Client: This site mixes greasy helical side chains with histidines and exposed backbone, so a binder has to cover the first while satisfying the hydrogen-bonding needs of the rest. The target is a type II toxin-antitoxin system VapC family toxin from Gammaproteobacteria.

Target sequence: MKYLLDSNTVSEIYNSSSINHHHVISKLLSLREEDEIFISVLTLYEFEYAFANSPDNKKLAIKSTIEQMKQDFTVLALSVLGSVVFGELKKHFKDLQSISNENLKKHTVDLIIASTSLENNTTLVSADKIFKSIYFIDTKLVFEDWTK

Starting minibinder, our first parent: MNLMIIIKLIRKMKKFVDEHEETLSAEEIVKKIVEIIKEELKKNDKDVHKSFKEMLSNKDFLEAVREFLGNDEIHEKLIEELKKYLKKEIEKQ

Computed backbone of the complex, before any changes:
Amino acid sequence: MKYLLDSNTVSEIYNSSSINHHHVISKLLSLREEDEIFISVLTLYEFEYAFANSPDNKKLAIKSTIEQMKQDFTVLALSVLGSVVFGELKKHFKDLQSISNENLKKHTVDLIIASTSLENNTTLVSADKIFKSIYFIDTKLVFEDWTK
Amino acid sequence: MNLMIIIKLIRKMKKFVDEHEETLSAEEIVKKIVEIIKEELKKNDKDVHKSFKEMLSNKDFLEAVREFLGNDEIHEKLIEELKKYLKKEIEKQ
Repeated sequence: MKYLLDSNTVSEIYNSSSINHHHVISKLLSLREEDEIFISVLTLYEFEYAFANSPDNKKLAIKSTIEQMKQDFTVLALSVLGSVVFGELKKHFKDLQSISNENLKKHTVDLIIASTSLENNTTLVSADKIFKSIYFIDTKLVFEDWTK
Repeated sequence: MNLMIIIKLIRKMKKFVDEHEETLSAEEIVKKIVEIIKEELKKNDKDVHKSFKEMLSNKDFLEAVREFLGNDEIHEKLIEELKKYLKKEIEKQ
């Protein structure tokens, strides 16, 4: 199986104080040797901003997490084919949710991550409820919540 | 890199437990697993030893390992022995 972790799931894996840490570790332990674990390059973008924006006394910990996740997981870049998937998904999401363009912008990263998951035939790992809504638009999206 | 190395070590523990829990005593299983883990840890940097010891002090991580191993007696004895070994190895520095 191929898994794509969202940024929050990555945070819970590396934050031993997270209330969900035991659940995400239990799922990670249960995976088979042949299973592949991916993160999006967008997760790196988010963590690098967190690093740059953090107080000096937290910078080493955040930098260490960034280096660990690059070593532990395979980073997926965005692709031209993924842009086609994204365009269609965003259009359908807007239409079915009946939301304004302003509110639609708030979901851009989630829609890109869902499009990356669809394009790469991965199981998306996220606790975010938006992916249930996206599933109703494209039932090919497979997702799991490792916080349960 | 330390997380996935430690995850793979714990998967090896589970495999050994599953293969032997009906033929060996818990004490024999723990002794053999500890030797396997020691040999694997020798192949890795000291940072792996520190990371593993830190993770073995986390209650949520230990609960995940306990559930995964499926044998509370083996889990308790194994964690105790691994903590002793890792403390000793880190103190050699």

Consultant: Every structure and binding change here comes from a computational model, not from observation. The binder meets the site mainly through helices 1 and 4. Replacements are always in the binder, and each candidate is compared with the parent, the best design so far.

Client: Is binding lost with Arg11Trp + Phe61Tyr + Ala64Ile + Glu67Tyr? Arg11, in helix 1, hydrogen-bonds to the target backbone at Leu28, Leu29 and Leu31. In helix 4, Phe61 touches target Ile25, Ala64 touches His22, Ile25 and Ser26, and Glu67 hydrogen-bonds to His22.

Consultant: Yes, predicted binding declines sharply. Trp11 misses the bond to target Leu28, and Tyr67 finds no steady partner. Tyr61 gains a bond to target His21, but it and Ile64 both leave Ile25. The bulkier set may seat poorly, though no single replacement can be blamed.

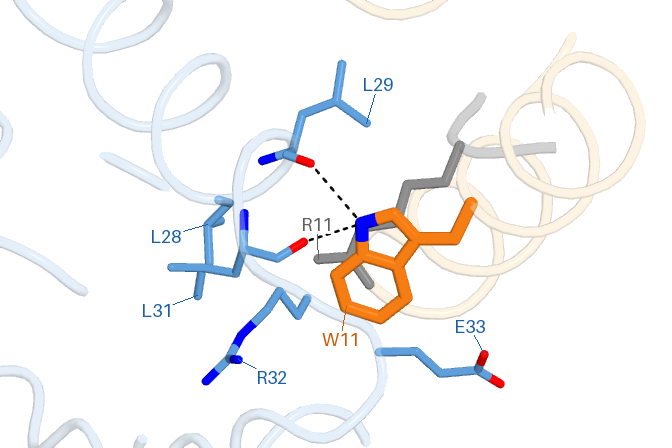
Arg11Trp near target Leu28, Leu29 and Leu31, with the old side chain gray, the new one orange and target residues blue. Here and below, any dashes link polar atoms that lie close in one sampled model; the text follows the consensus of the predictions, so the two can differ.

Client: Is binding enhanced by Asp60Met? Asp60, in helix 4, lies against target His21 and His22.

Consultant: No, it is predicted to be greatly diminished, and the model cannot place the binder reliably. A short carboxylate plausibly suits these histidines better than a long nonpolar chain.

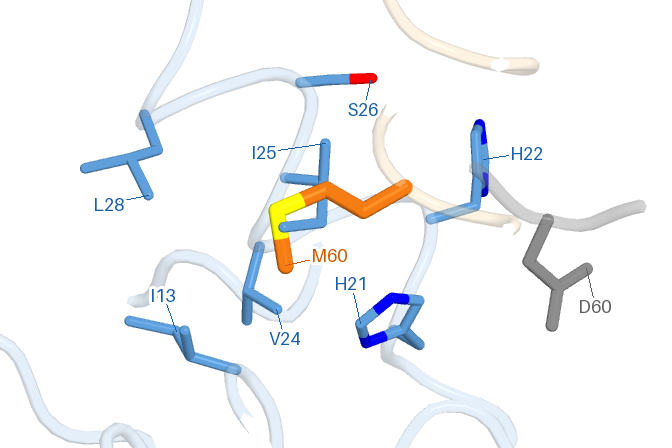
Asp60Met, overlaid on the parent's pose, near target His21 and His22.

Client: Predict the consequence of Met1Ser. This terminal residue rests on target Gln71 and shares a backbone hydrogen bond with it.

Consultant: Probably stronger engagement, making this the new parent. Ser1 touches target Gln68 and hydrogen-bonds to Asp72 through both backbone and side chain, while binder Met4 gives up its bond to Asp72. A small residue may let the terminus settle into this polar patch.

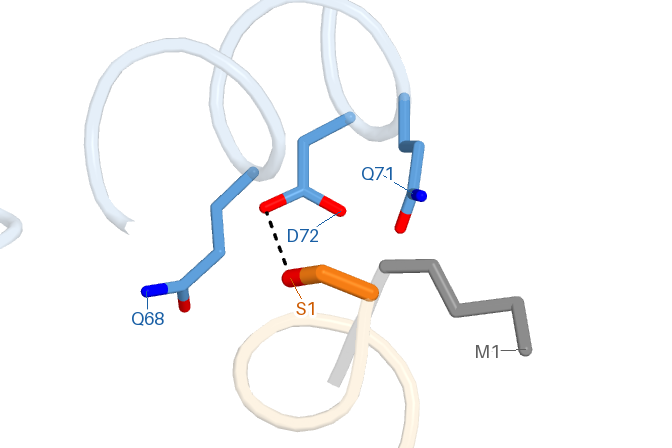
Met1Ser beside target Gln68, Gln71 and Asp72.

Client: Can I order Ile33Ser without worrying about losing binding? Ile33, in helix 2, has no steady contact with the target.

Consultant: Going by the prediction, yes: binding should improve, so Ser33 is carried forward. It stays clear of the target too, and the contacts do not explain the gain.

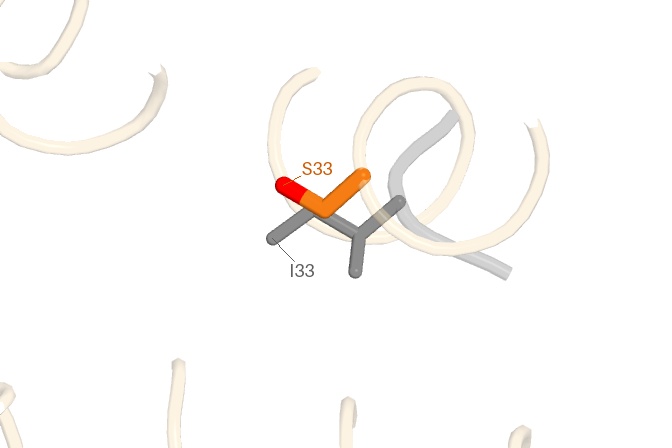
Ile33Ser, with no target residue close enough to draw.

Client: Does Ser1Leu + Met4Gly + Arg11Glu + Glu63Tyr strengthen binding? Ser1 engages target Gln68, Gln71 and Asp72, and Met4 now lies against Leu28 and Asp72. Arg11 holds the target backbone, and Glu63 in helix 4 touches target His22.

Consultant: No, modelled binding gets much weaker, with no dependable pose. Glycine removes packing and destabilizes helices, while glutamate cannot donate hydrogen bonds to backbone carbonyls. Either could matter, but their effects are not separated here.

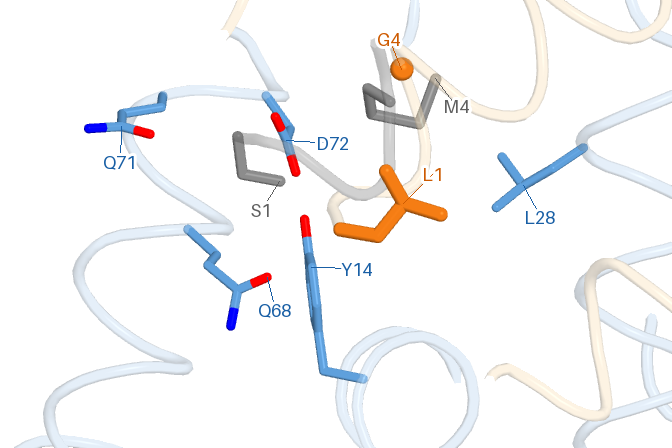
Ser1Leu + Met4Gly, overlaid on the parent's pose, near target Leu28, Gln71 and Asp72.

Client: Is binding lost with Asn58Asp? This loop asparagine hydrogen-bonds to the backbone of target Ser16.

Consultant: Yes, computed binding falls steeply. Asp58 only grazes target Ser16 and His21, and binder Asp60 comes away from His21. The shape is almost the same, so the likely cause is trading an amide donor for a negative charge.

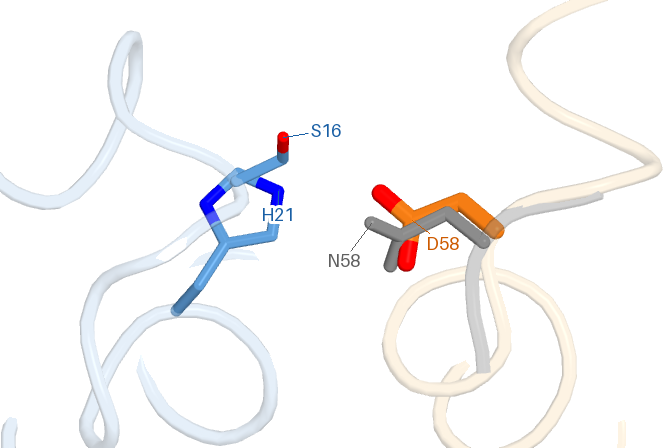
Asn58Asp beside target Ser16 and His21.

Client: Does Leu3Thr + Met4Ala + Ile7Val + Ala64His enhance binding? On the target, Leu3 covers Tyr14, Met4 meets Leu28 and Asp72, Ile7 covers Leu28 and Leu29, and Ala64 sits against Ile25 and Ser26.

Consultant: No, the model has it much diminished and settles on no clear arrangement. Helix 1 loses nonpolar bulk while histidine may crowd the space alanine filled. Which matters more is unresolved.

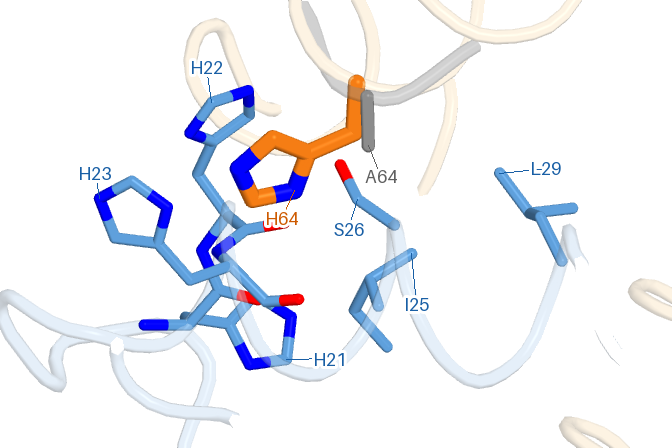
Ala64His, overlaid on the parent's pose, near target His22, Ile25 and Ser26.

Client: What do you predict for Arg11Ile? The arginine leans on target Leu31, besides bonding to the backbone there and at Leu28 and Leu29.

Consultant: Probably far weaker engagement. Ile11 merely rests on target Leu29, and a new contact between binder Ile7 and target Ile25 does not compensate. Carbonyls at a helix end lack their usual partners; arginine can reach and cap them, which isoleucine cannot.

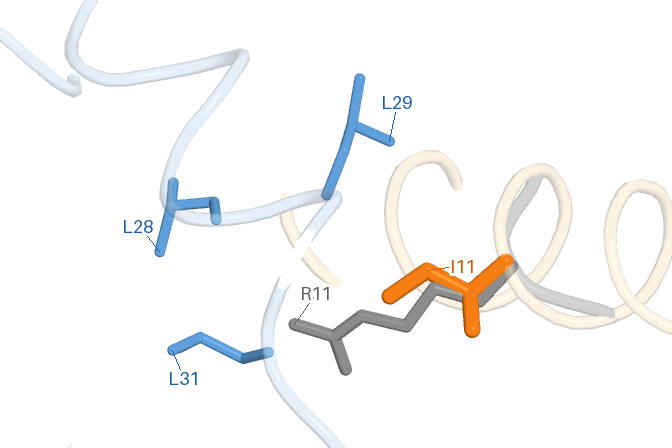
Arg11Ile beside target Leu28, Leu29 and Leu31.

Client: Can I safely order Ile7Val + Arg11Trp + Asp60Asn + Glu63Asn? Ile7 and Arg11 hold the target around Leu28 and Leu29, Asp60 touches both its histidines, His21 and His22, and Glu63 touches His22.

Consultant: No, binding is expected to drop heavily. Val7 and Asn63 hardly reach their partners, and Trp11 keeps only the backbone bond to target Leu29. Asn60 bonds to the backbone of target Ser16, but binder Asn58 loses that link. Several weakened contacts probably add up.

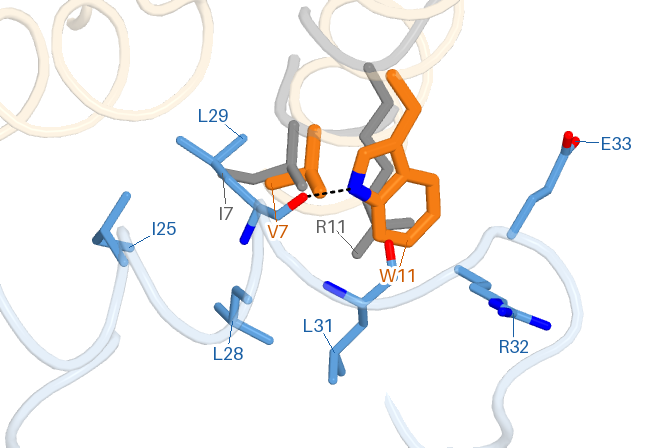
Arg11Trp + Ile7Val near target Leu28, Leu29, Leu31 and Glu33.

Client: Does Ile7Val + Asp47Ser + Asn58Asp + His75Tyr strengthen binding? Ile7 covers target Leu28 and Leu29, and Asn58 bonds to Ser16. Asp47 in helix 3 and His75 in helix 5 make no steady target contact.

Consultant: No, predicted binding gets weaker. Val7 keeps both leucines this time, Ser47 and Tyr75 stay clear, and binder Phe68 picks up target Ser30. Asp58 again lacks the Ser16 bond and is the likeliest cause, though the contacts leave unclear why the decline is milder than with Asn58Asp alone.

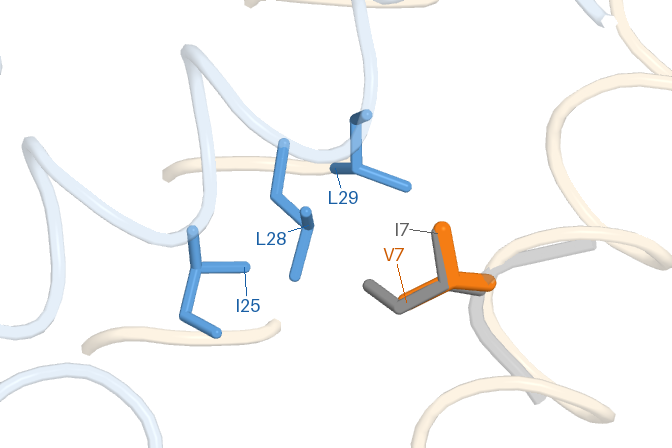
Ile7Val beside target Ile25, Leu28 and Leu29.

Client: Is binding lost with Ser1Gly + Ile10Met + Lys46Val + Glu63Arg? Ser1 engages target Gln68, Gln71 and Asp72, Ile10 touches Leu29, and Glu63 touches His22. Lys46, in helix 3, has no steady target partner.

Consultant: No, the model predicts a gain, and this becomes the parent. Gly1 bonds backbone to backbone with target Gln71 and keeps a backbone bond to Asp72. Binder Asn2 now engages target Gln68, and Met4 regains its Asp72 bond while leaving Leu28. Met10 stays on target Leu29, Val46 stays clear, and Arg63 adds a hydrogen bond to target His22. The flexible terminus and the arginine may both help, but neither is isolated.

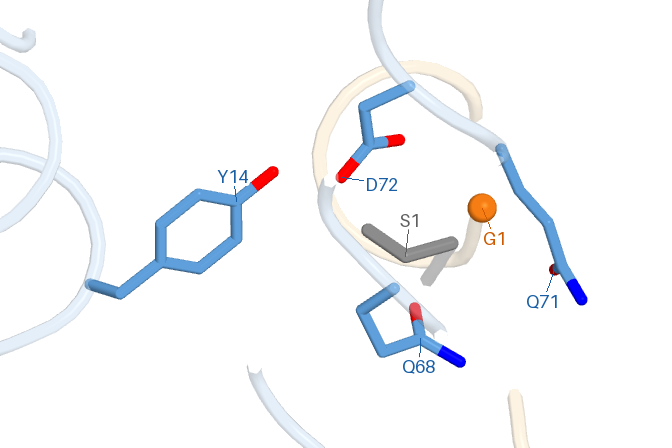
Ser1Gly beside target Gln68, Gln71 and Asp72.

Client: Is binding enhanced by Phe68Ser? This helix 4 ring lies on target Leu29.

Consultant: No, it is diminished in the prediction. Ser68 still touches Leu29, but a small polar side chain presumably covers it less well. Contacts shift elsewhere too, with binder Asn2 releasing target Gln68.

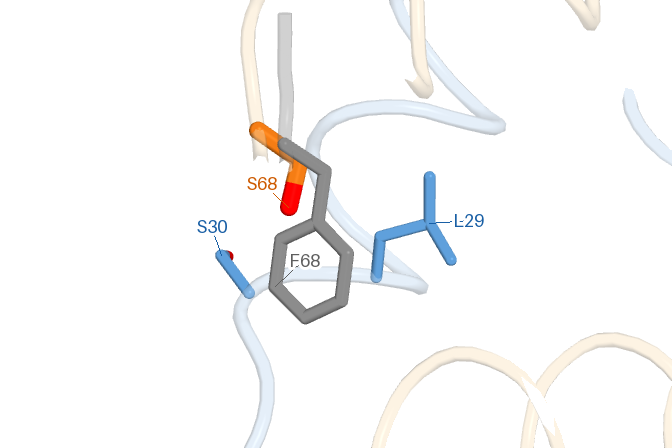
Phe68Ser beside target Leu29 and Ser30.

Client: Predict the consequence of Arg63Pro. Arg63 lies along target His22 and hydrogen-bonds to it.

Consultant: Probably much weaker engagement. Pro63 has no steady target contact, binder Asp60 leaves both histidines, and Asn58 loses target Ser16. Other helix 4 residues find new contacts, which suggests that proline, lacking a backbone NH, distorts or shifts the helix.

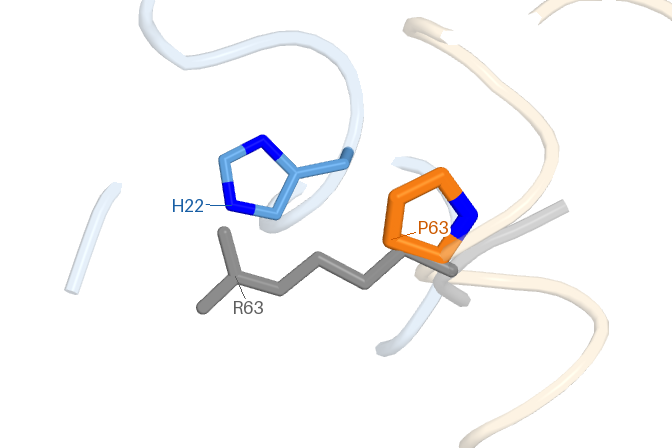
Arg63Pro near target His22.

Client: Can I order Glu67Phe without worrying about binding? Glu67 also touches and hydrogen-bonds to target His22.

Consultant: No, predicted binding drops a long way. Phe67 makes no lasting target contact, just like Tyr67 earlier. The histidine seems to favor a flexible hydrogen-bonding partner here over an aromatic ring.

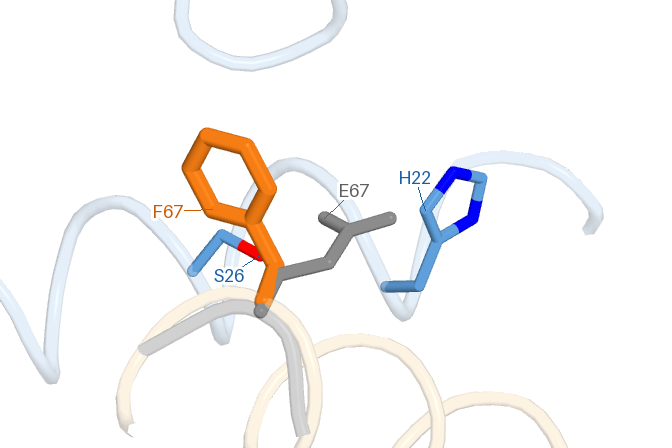
Glu67Phe near target His22 and Ser26.

Client: Does Met4Gln + Ile7Met + Arg63Met + Phe68Leu strengthen binding? On the target, Met4 meets Asp72 and Phe73, Ile7 covers Leu28 and Leu29, Arg63 bonds to His22, and Phe68 covers Leu29.

Consultant: No, computed binding gets far weaker. Gln4 adds a bond to the backbone of target Asp72 but leaves Phe73, and Met7 trades Leu28 for Ile25. Met63 touches target His22 without bonding, while Leu68 stays on Leu29. Poorer nonpolar fit and the missing histidine bond may share the blame.

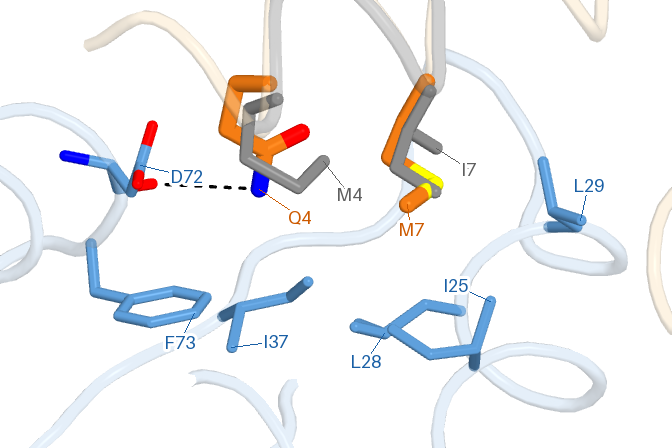
Met4Gln + Ile7Met near target Ile25, Leu28, Leu29, Asp72 and Phe73.

Client: Is binding lost with Arg11Lys + Asp47His + Val65Ala + Phe68Trp? Arg11 caps the target backbone, Asp47 now brushes target Gln68, Val65 in helix 4 brushes Leu29, and Phe68 rests on that leucine.

Consultant: Yes, the predicted decline is large. Lys11 bonds to the target backbone at Leu28 and Leu31, and Trp68 takes over the bond at Leu29. Ala65 still only brushes Leu29, His47 makes no steady contact, and binder Asn2 releases target Gln68. Lysine may be a poor substitute for arginine's broad guanidinium group, but the accompanying replacements leave that uncertain.

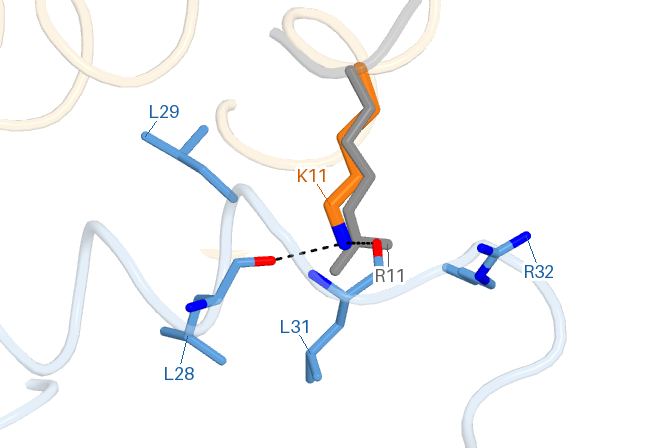
Arg11Lys beside target Leu28, Leu29 and Leu31.

Client: Which design comes out best, and what does this target want?

Consultant: The best carries Met1Gly + Ile10Met + Ile33Ser + Lys46Val + Glu63Arg. It is predicted to bind far better than the start, with a confidently modelled interface.

Final sequence: GNLMIIIKLMRKMKKFVDEHEETLSAEEIVKKSVEIIKEELKKNDVDVHKSFKEMLSNKDFLRAVREFLGNDEIHEKLIEELKKYLKKEIEKQ

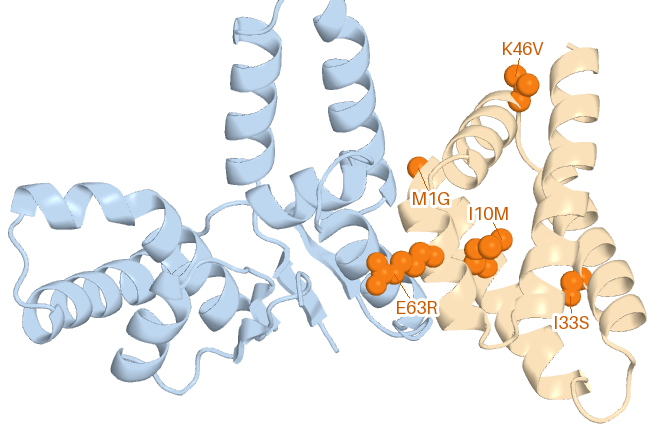
The final complex, with the target pale blue, the binder pale orange and side chains that differ from the start as orange spheres.

The predictions favor a nonpolar center edged with well-matched hydrogen bonds. Binder Ile7, Met10, Phe61 and Phe68 cover target Ile25, Leu28 and Leu29, while Leu3 and Met4 meet Tyr14 and Phe73. Ala64 fits against target Ile25 and Ser26, and larger residues there appear only in losing combinations.

At the edges, the model prefers binder Arg11 for the target's exposed helix-end backbone, the amide of Asn58 for Ser16, and polar Asp60, Arg63 and Glu67 around His21 and His22. A small first residue suits the patch at target Gln71 and Asp72. The predictions argue against trading those polar partners for nonpolar ones, putting a negative charge at binder position 58, shrinking Phe68 to serine, or placing proline within helix 4.